Biochemist: The target is an Actinomycetes YchJ family protein, possibly one domain of it: SPTTKALYRERISAFVVGDAGYLLRTWHPATRPARLDVEGTADGPRWTGLEILTTTGGSAFHAEGTVAFRAHYTTADGPGVQEEHSRFLRHEGLWVYHSAL

The starting nanobody, numbered sequentially along its chain, is: QVQLQESGGGLVQAGGSLRLSCAVSGSIFSINSMDWYRQAPGKQRELVASLLQPPFTKYADSVKGRFTITRDNAKNTVYLQMNSLKPEDTAVYYCHAKVSSLRDPDVAYDYWGQGTQVTVSS

Co-folded model of the target and the binder:
């Protein structure tokens, strides 16, 4: 992906379709889980919407990028919102997900 | 130094609910994952719930549909909402976080909380 925003969207799609290989390939080695189970939309919060709030860096000439987003969900206890801030770094020339800020 | 502080454990009757909290403090720059584990007497510690890359989560089969992990990033706190509790949920519950420094992204560290007792009476 050419930008962190594009990578963010591709990774969300990969989670939805269960493409664990793509997720692991785009995950920084230092933070990558050893095993990834992408089944789970029925297991916890039902995620009902994701919206990007802001981004920093993440273009062709940056070494780091962030994506701040709001994830909307429902549970048995009602609706909720989770605000997150994802960090992306270049690793071997490619953008990868690193961690939450 | 990173510190994890659990709260919300206690005694509850079967069918009841508890909400565990784990506050993360100290020199925190980024969080790779946050998880809840539990250990019952005489048993191995087991993963209960994991917050991988938000918003994606993973749960042990024994708690699916009953437990929910969420995070309030502004408070650096992760929660475990435990509904429809059963006697077999009785255990010490541990918060675990894998954390990275912003200055050295190639190194990650594991931190554990002290544990909080959850006891579910029949």
């Amino acid at each position: 992906s050419p930008t962190t925003k594009a990578l963010y969207r591709e990774r969300i799609s990969a989670f939805v379709v269960g493409d664990a290989g793509y997720l692991l390939r785009t995950w920084h080695p230092a933070t990558r889980p050893a095993r990834l189970d992408v089944e789970g939309t029925a297991d916890g919060p039902r995620w009902t919407g994701l919206e990007i709030l802001t981004t920093t860096g993440g273009s062709a000439f940056h070494a780091e990028g962030t994506v701040a987003f709001r994830a909307h969900y429902t549970t048995a206890d009602g609706p909720g919102v989770q605000e997150e801030h994802s960090r992306f770094l270049r690793h071997e020339g490619l953008w990868v997900y690193h961690s939450a800020l | 130094q990173v510190q994890l502080q659990e709260s919300g454990g206690g005694l509850v009757q079967a069918g009841g609910s508890l909400r565990l909290s784990c506050a993360v403090s100290g020199s925190i720059f980024s969080i790779n994952s946050m998880d809840w584990y539990r250990q019952a007497p005489g048993k191995q510690r087991e993963l209960v719930a994991s917050l991988l890359q938000p918003p994606f989560t993973k749960y042990a089969d024994s708690v699916k549909g009953r437990f929910t992990i969420t995070r309030d990033n502004a408070k650096n706190t992760v929660y475990l909402q435990m509904n429809s509790l059963k006697p077999e949920d009785t255990a010490v519950y541990y918060c675990h976080a894998k954390v990275s420094s912003l200055r050295d992204p190639d190194v990650a560290y594991d931190y554990w909380g002290q544990g909080t007792q959850v006891t579910v009476s029949s």

Structural biologist: All structures and binding effects here are inferred by computation, not measured.

Biochemist: The first step is Asp106Asn in the binder's CDR3, where the aspartate only grazes target His28 and Ala30. What happens?

Structural biologist: Predicted binding is much weaker than at the start, and the complex has no reliable pose. Such light contacts don't explain that, though the charge may help organize the loop.

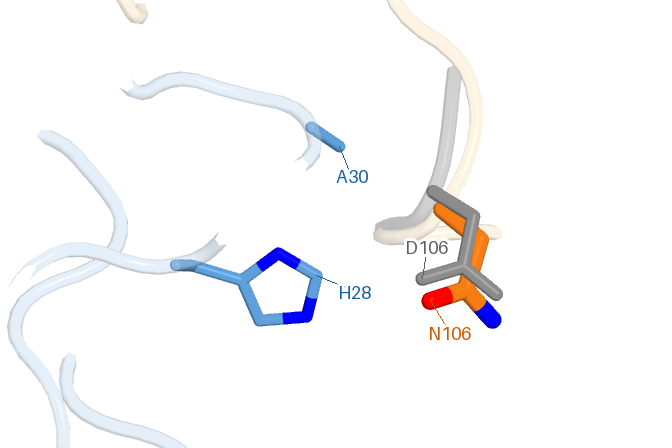
Asp106Asn beside target His28 and Ala30, with the old side chain in gray, the new in orange and target residues in blue. Throughout, dashed lines are the polar contacts of just the one model drawn; only those that persist from model to model count as bonds in the text.

Biochemist: What about Ser30Asn/Ile31Leu/Ser100Ala/Ala108Gly? In CDR1, Ser30 hydrogen-bonds to target Ser99, and Ile31 pairs backbones with target Ala100. In CDR3, Ser100 brushes target Thr31 and His98, and Ala108 brushes target Ala30.

Structural biologist: It scores far below the starting design, with no dependable placement on the target. The CDR1 hydrogen bonds may be disturbed, but no single substitution can be blamed.

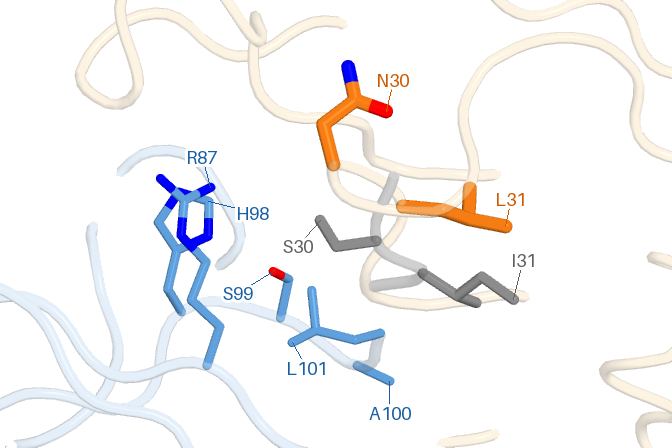
Ser30Asn and Ile31Leu near target His98, Ser99 and Ala100.

Biochemist: Binder Ser101, in CDR3, makes slight contact with target Arg87. How does Ser101Thr fare?

Structural biologist: It brings a large predicted loss and leaves the pose uncertain. The contacts offer no explanation; perhaps branching next to the backbone strains this loop.

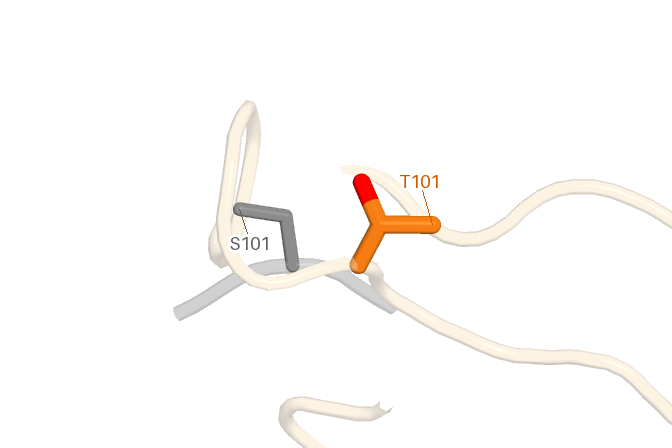
Ser101Thr, with no target residue near enough to draw.

Biochemist: And Leu51Pro in CDR2, where the leucine skims target Gln82?

Structural biologist: Predicted affinity is lower. Pro51 makes no lasting contact, and the binder shifts, with its Leu52 and Phe56 meeting target Thr41. Hydrogen bonds to target Ser99, Ala100 and Trp47 disappear. Proline lacks a backbone NH and may distort the strand leading into the loop.

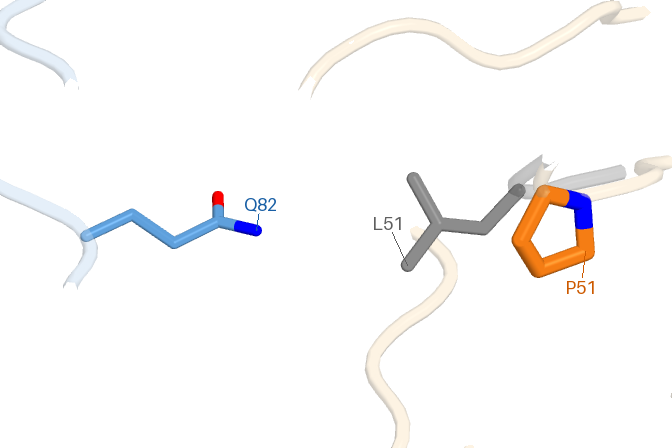
Leu51Pro beside target Gln82.

Biochemist: Further along CDR2, Pro54 rests against target Glu84. What does Pro54Gly do?

Structural biologist: Predicted binding becomes far weaker, and no trustworthy pose emerges. Glycine removes both the ring's packing surface and its restraint on the backbone, so the loop probably loses its shape.

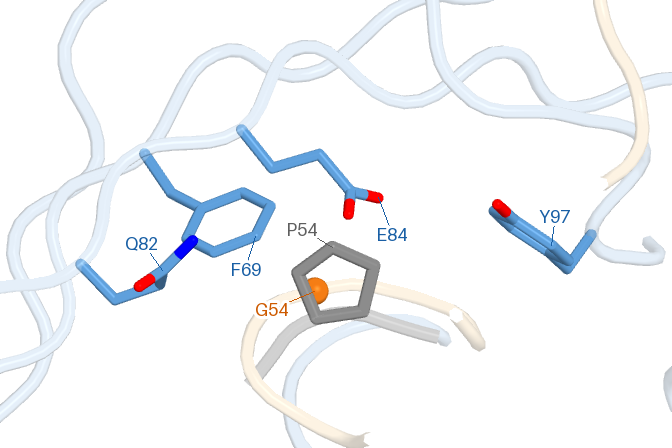
Pro54Gly among target Phe69, Gln82, Glu84 and Tyr97.

Biochemist: Then Pro54Arg, putting a positive charge where the proline meets target Glu84?

Structural biologist: That is a large predicted loss too, again without a credible pose. With both tiny and long replacements failing, the site seems to need proline's compact, rigid ring more than an opposite charge.

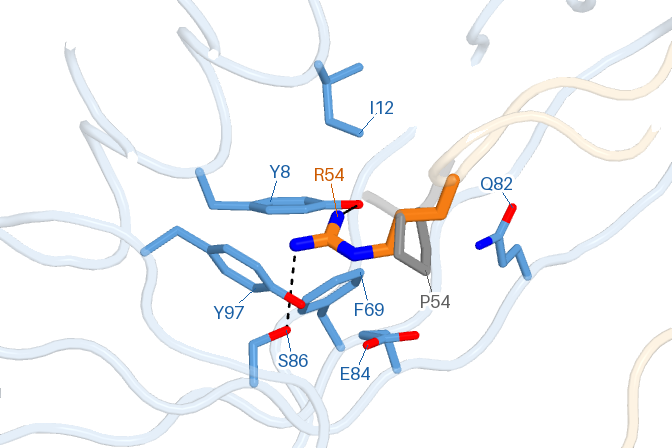
Pro54Arg surrounded by target Ile12, Phe69, Glu84 and Tyr97.

Biochemist: Binder Ile31 holds target Ala100 through a backbone hydrogen bond. What comes of Ile31Phe?

Structural biologist: Predicted affinity is essentially unchanged, so the starting design remains the running best. Phe31 keeps that bond, which probably explains the tolerance: it doesn't involve the side chain. Elsewhere, binder Gln53 gains a hydrogen bond to target Ser86, while binder Pro55 loses target Leu50.

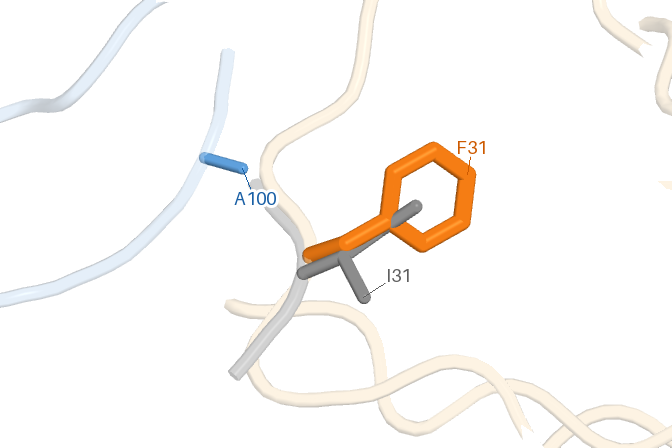
Ile31Phe next to target Ala100.

Biochemist: Consider Phe29Pro/Ile31Phe/Ser100Asp/Pro105Leu. In the binder, Phe29 has no stable contact, Ile31 bonds to target Ala100, and Ser100 grazes target Thr31 and His98. Pro105 lies against target Leu89 and His98, and its backbone hydrogen-bonds to the latter.

Structural biologist: The variant scores far below the running best and cannot be placed with confidence. Ile31Phe is neutral alone, so suspicion falls on the others or the combination. Losing Pro105's fit is one possibility.

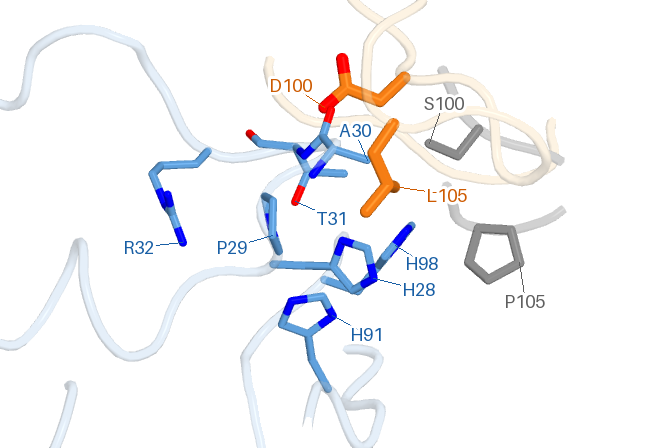
Pro105Leu and Ser100Asp, laid onto the earlier design's pose, near target Ala30, Thr31 and His98.

Biochemist: In CDR2, Leu52 lightly touches target Trp27 and Leu36. What about its isomer, Leu52Ile?

Structural biologist: Predicted binding is stronger, and this becomes the running best. Ile52 nestles against target Trp27 and Pro33. Binder Gln53 gains a hydrogen bond to target Ser86, and binder Pro54 adds target Trp47 and Gln82, although packing with target Leu50 and Asp37 lapses. Branching closer to the backbone probably suits this hydrophobic patch.

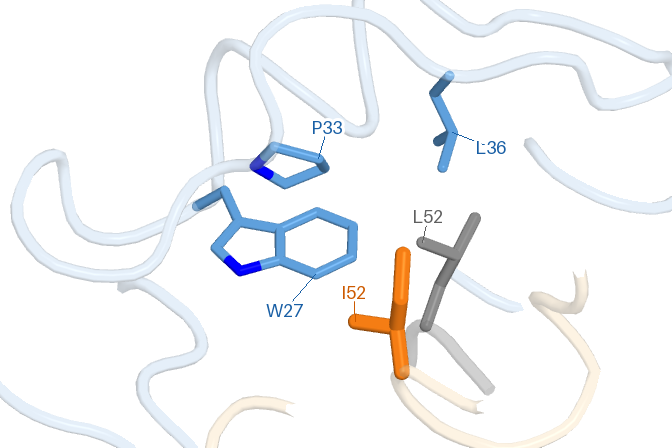
Leu52Ile with target Trp27, Pro33 and Leu36.

Biochemist: On that background comes Ser33Ala/Lys58His/Lys98Arg/Ala108Pro, spread over the binder's three CDRs. None of the old residues now contacts the target steadily.

Structural biologist: It is a predicted gain, and all four carry forward. His58 lies against target Arg35, Pro108 brushes target Ala30, and binder Ala33 and Arg98 make no steady contact. Binder Gln53 and Pro55 also pick up target Phe69 and Ile12, respectively. Histidine may suit an arginine neighbor better than positively charged lysine does, but its share isn't isolated.

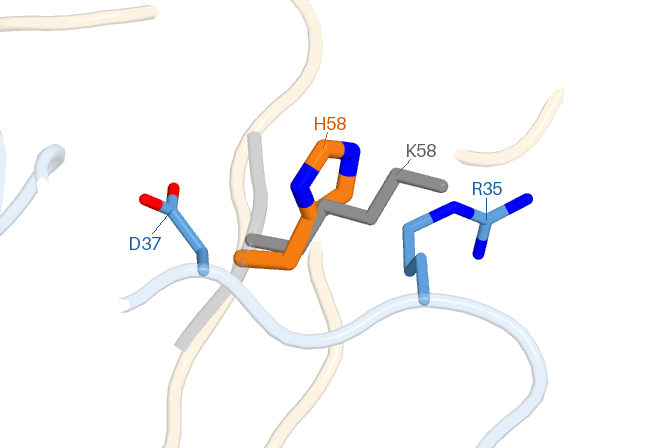
Lys58His near target Arg35 and Asp37.

Biochemist: Next is Ile31Pro/Pro54Gly/Pro55Ile/Ser101Asp. Binder Ile31 bonds to target Ala100, and binder Ser101 skims target Arg87. Pro54 contacts target Trp47, Ala71, Gln82 and Glu84, while Pro55 sits against target Ile12, Phe15 and Trp47.

Structural biologist: Predicted affinity is far lower, with no convincing pose. Pro54Gly is already damaging alone in the starting design and may suffice here. Proline at 31 also cannot donate a backbone hydrogen bond.

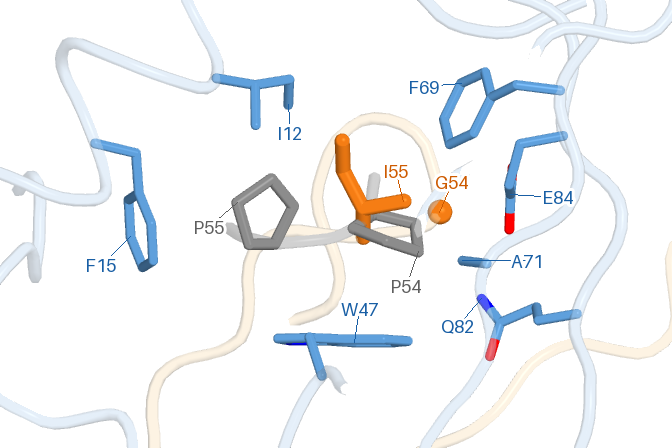
Pro55Ile and Pro54Gly, laid onto the earlier design's pose, among target Ile12, Phe15, Trp47 and Glu84.

Biochemist: What of Leu51Arg/Pro54Asn/Pro55Val/Ser100Thr? The binder's prolines have those same contacts, its Leu51 grazes target Gln82, and its Ser100 grazes target Thr31 and His98.

Structural biologist: This scores well below the running best, by a large margin, and the pose moves. Arg51 has no steady partner and Asn54 only brushes target Gln82. Val55 keeps target Phe15 and Trp47, and Thr100 leans on target His98. Binder Ile31 and Gln53 lose their bonds to target Ala100 and Ser86. Replacing the prolines plausibly unseats CDR2, though the causes can't be separated.

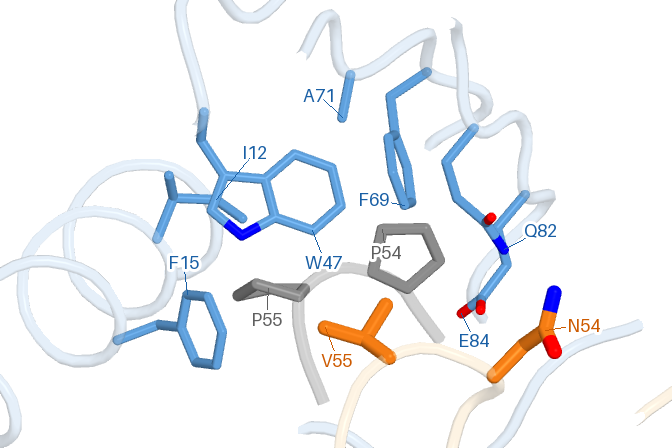
Pro55Val and Pro54Asn near target Phe15, Trp47, Gln82 and Glu84.

Biochemist: Binder Ile52 sits against target Trp27 and Pro33. How does the shorter Ile52Val compare?

Structural biologist: Predicted binding is weaker. Val52 still reaches target Trp27 but not Pro33, and binder Pro55 loses target Ile12. Branching alone seems insufficient; isoleucine's extra carbon probably helps fill the patch.

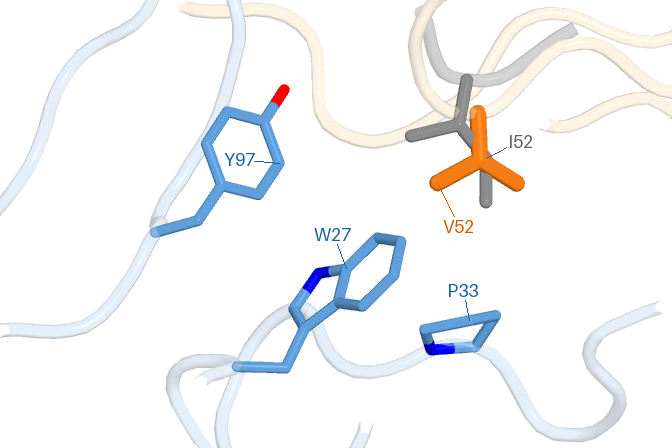
Ile52Val beside target Trp27, Pro33 and Tyr97.

Biochemist: Now Ser101Glu in CDR3, where the serine has only that slight contact with target Arg87.

Structural biologist: Predicted affinity is higher, making this the running best. Glu101 still only grazes the arginine, with no salt bridge. Farther away, binder Gln53 gains a hydrogen bond to target Glu84 and packing with target Ala100, and binder Pro55 regains target Leu50. Long-range attraction to the arginine might help, and glutamate avoids threonine's early branching, but the local contacts don't account for the gain.

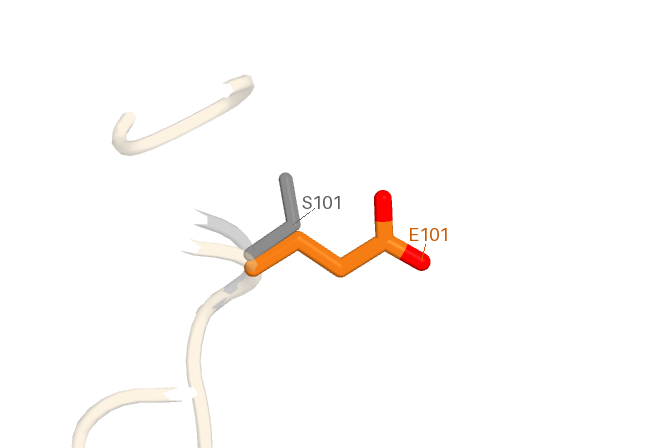
Ser101Glu, with no target residue within drawing distance.

Biochemist: What if Ile52Tyr puts an aromatic ring where the binder's isoleucine meets target Trp27 and Pro33?

Structural biologist: That gives a predicted loss. Tyr52 keeps both partners, and the backbones of binder Thr57 and Tyr59 gain hydrogen bonds to target Asp37. However, binder Gln53 loses its bond to target Tyr97, while Pro54 and Pro55 lose target Ala71 and Ile12. The bulkier ring probably nudges the loop tip out of place.

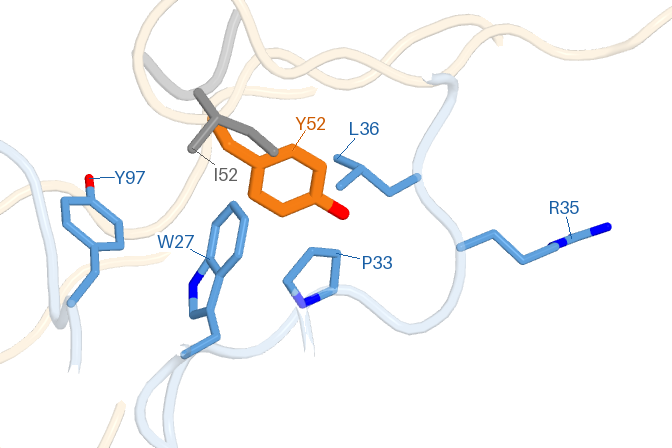
Ile52Tyr among target Trp27, Pro33, Arg35 and Tyr97.

Biochemist: Ile52Leu/His58Lys/Glu101Ser/Pro108Ala restores four of the binder's starting residues. Ile52 contacts target Trp27 and Pro33, His58 contacts target Arg35, and Glu101 and Pro108 brush target Arg87 and Ala30, respectively.

Structural biologist: Predicted binding is much weaker, and the binder shifts. Leu52 moves to target Phe15 and Leu36, Lys58 forms a salt bridge with target Asp37, and Ser101 and Ala108 keep the light contacts. Binder Gln53 loses target Phe69 and Glu84 while gaining target Arg11 and Phe15. The loss fits the separate gains from Ile52 and Glu101, and shows that a new salt bridge guarantees little.

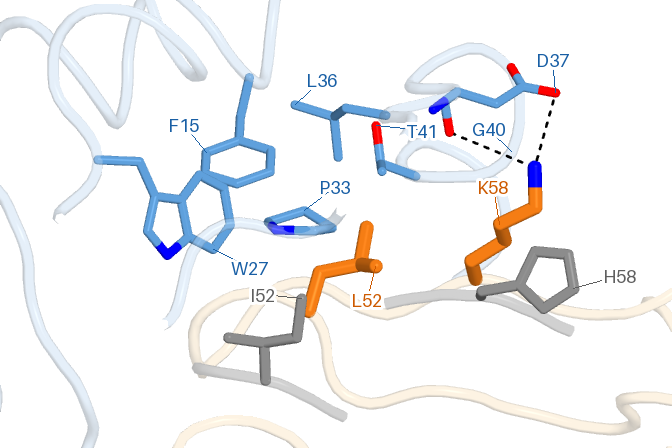
Ile52Leu and His58Lys near target Phe15, Trp27, Leu36 and Asp37.

Biochemist: In CDR3, Leu102 hydrogen-bonds through its backbone to target Arg87. What does Leu102Lys do?

Structural biologist: It scores far below the running best. Lys102 has no lasting contact, and binder Pro105 loses its hold on target Leu89 and His98, although binder Asp106 gains a salt bridge with target Arg87. A positive charge near that arginine may rearrange the loop, so even a backbone contact can depend on the side chain.

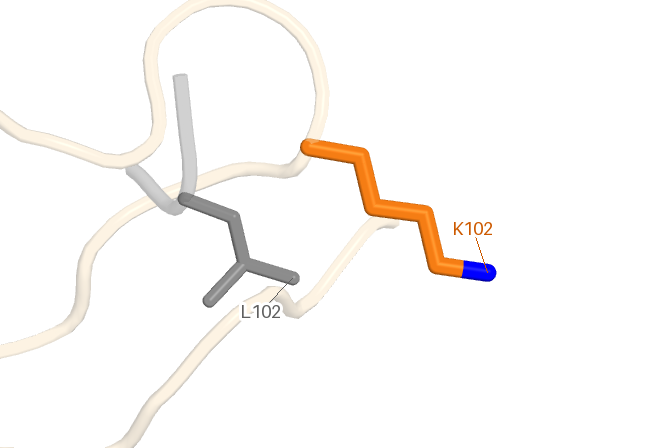
Leu102Lys, with the old binder laid onto the new pose and no target residue close enough to draw.

Biochemist: Which design is best overall?

Structural biologist: The one carrying Ser33Ala/Leu52Ile/Lys58His/Lys98Arg/Ser101Glu/Ala108Pro. Its modelled interface is confident, and its predicted affinity is far higher than the starting design's.

Its sequence is: QVQLQESGGGLVQAGGSLRLSCAVSGSIFSINAMDWYRQAPGKQRELVASLIQPPFTHYADSVKGRFTITRDNAKNTVYLQMNSLKPEDTAVYYCHARVSELRDPDVPYDYWGQGTQVTVSS

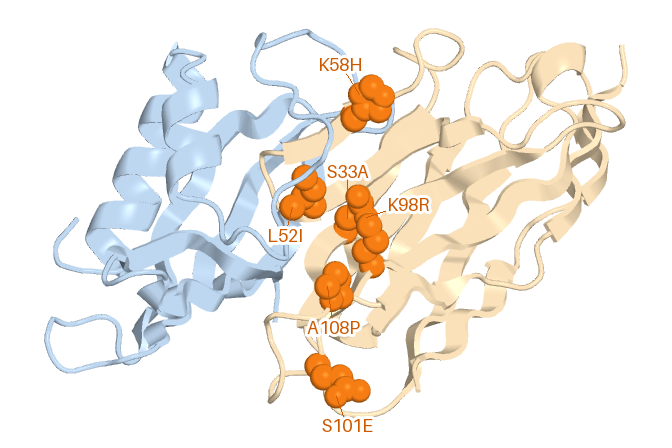
The whole final complex, with the target pale blue, the binder pale orange and side chains differing from the start as orange spheres.

Biochemist: So what does this target want from a binder?

Structural biologist: The predictions favor a rigid, largely hydrophobic CDR2. Binder position 52 prefers isoleucine against target Trp27 and Pro33, and 54 prefers proline against target Trp47, Ala71 and Glu84. Pro55 and Phe56 cover the patch around target Phe15, while polar Gln53 hydrogen-bonds to target Glu84, Ser86 and Tyr97, though none of those three is varied alone.

On the flanks, binder Ser30 and Ile31 bond to target Ser99 and Ala100, with phenylalanine tolerated at 31, and binder Leu102 and Pro105 hold target Arg87 and His98. Framework Lys64 and Arg71, both untested, form salt bridges with target Asp43 and Glu84. The predictions also favor binder Glu101 and Asp106 despite their slight contacts, and His58 as part of its group.

They disfavor proline at binder position 51, smaller or bulkier residues at 52, replacing Pro54, threonine at 101, lysine at 102 and asparagine at 106.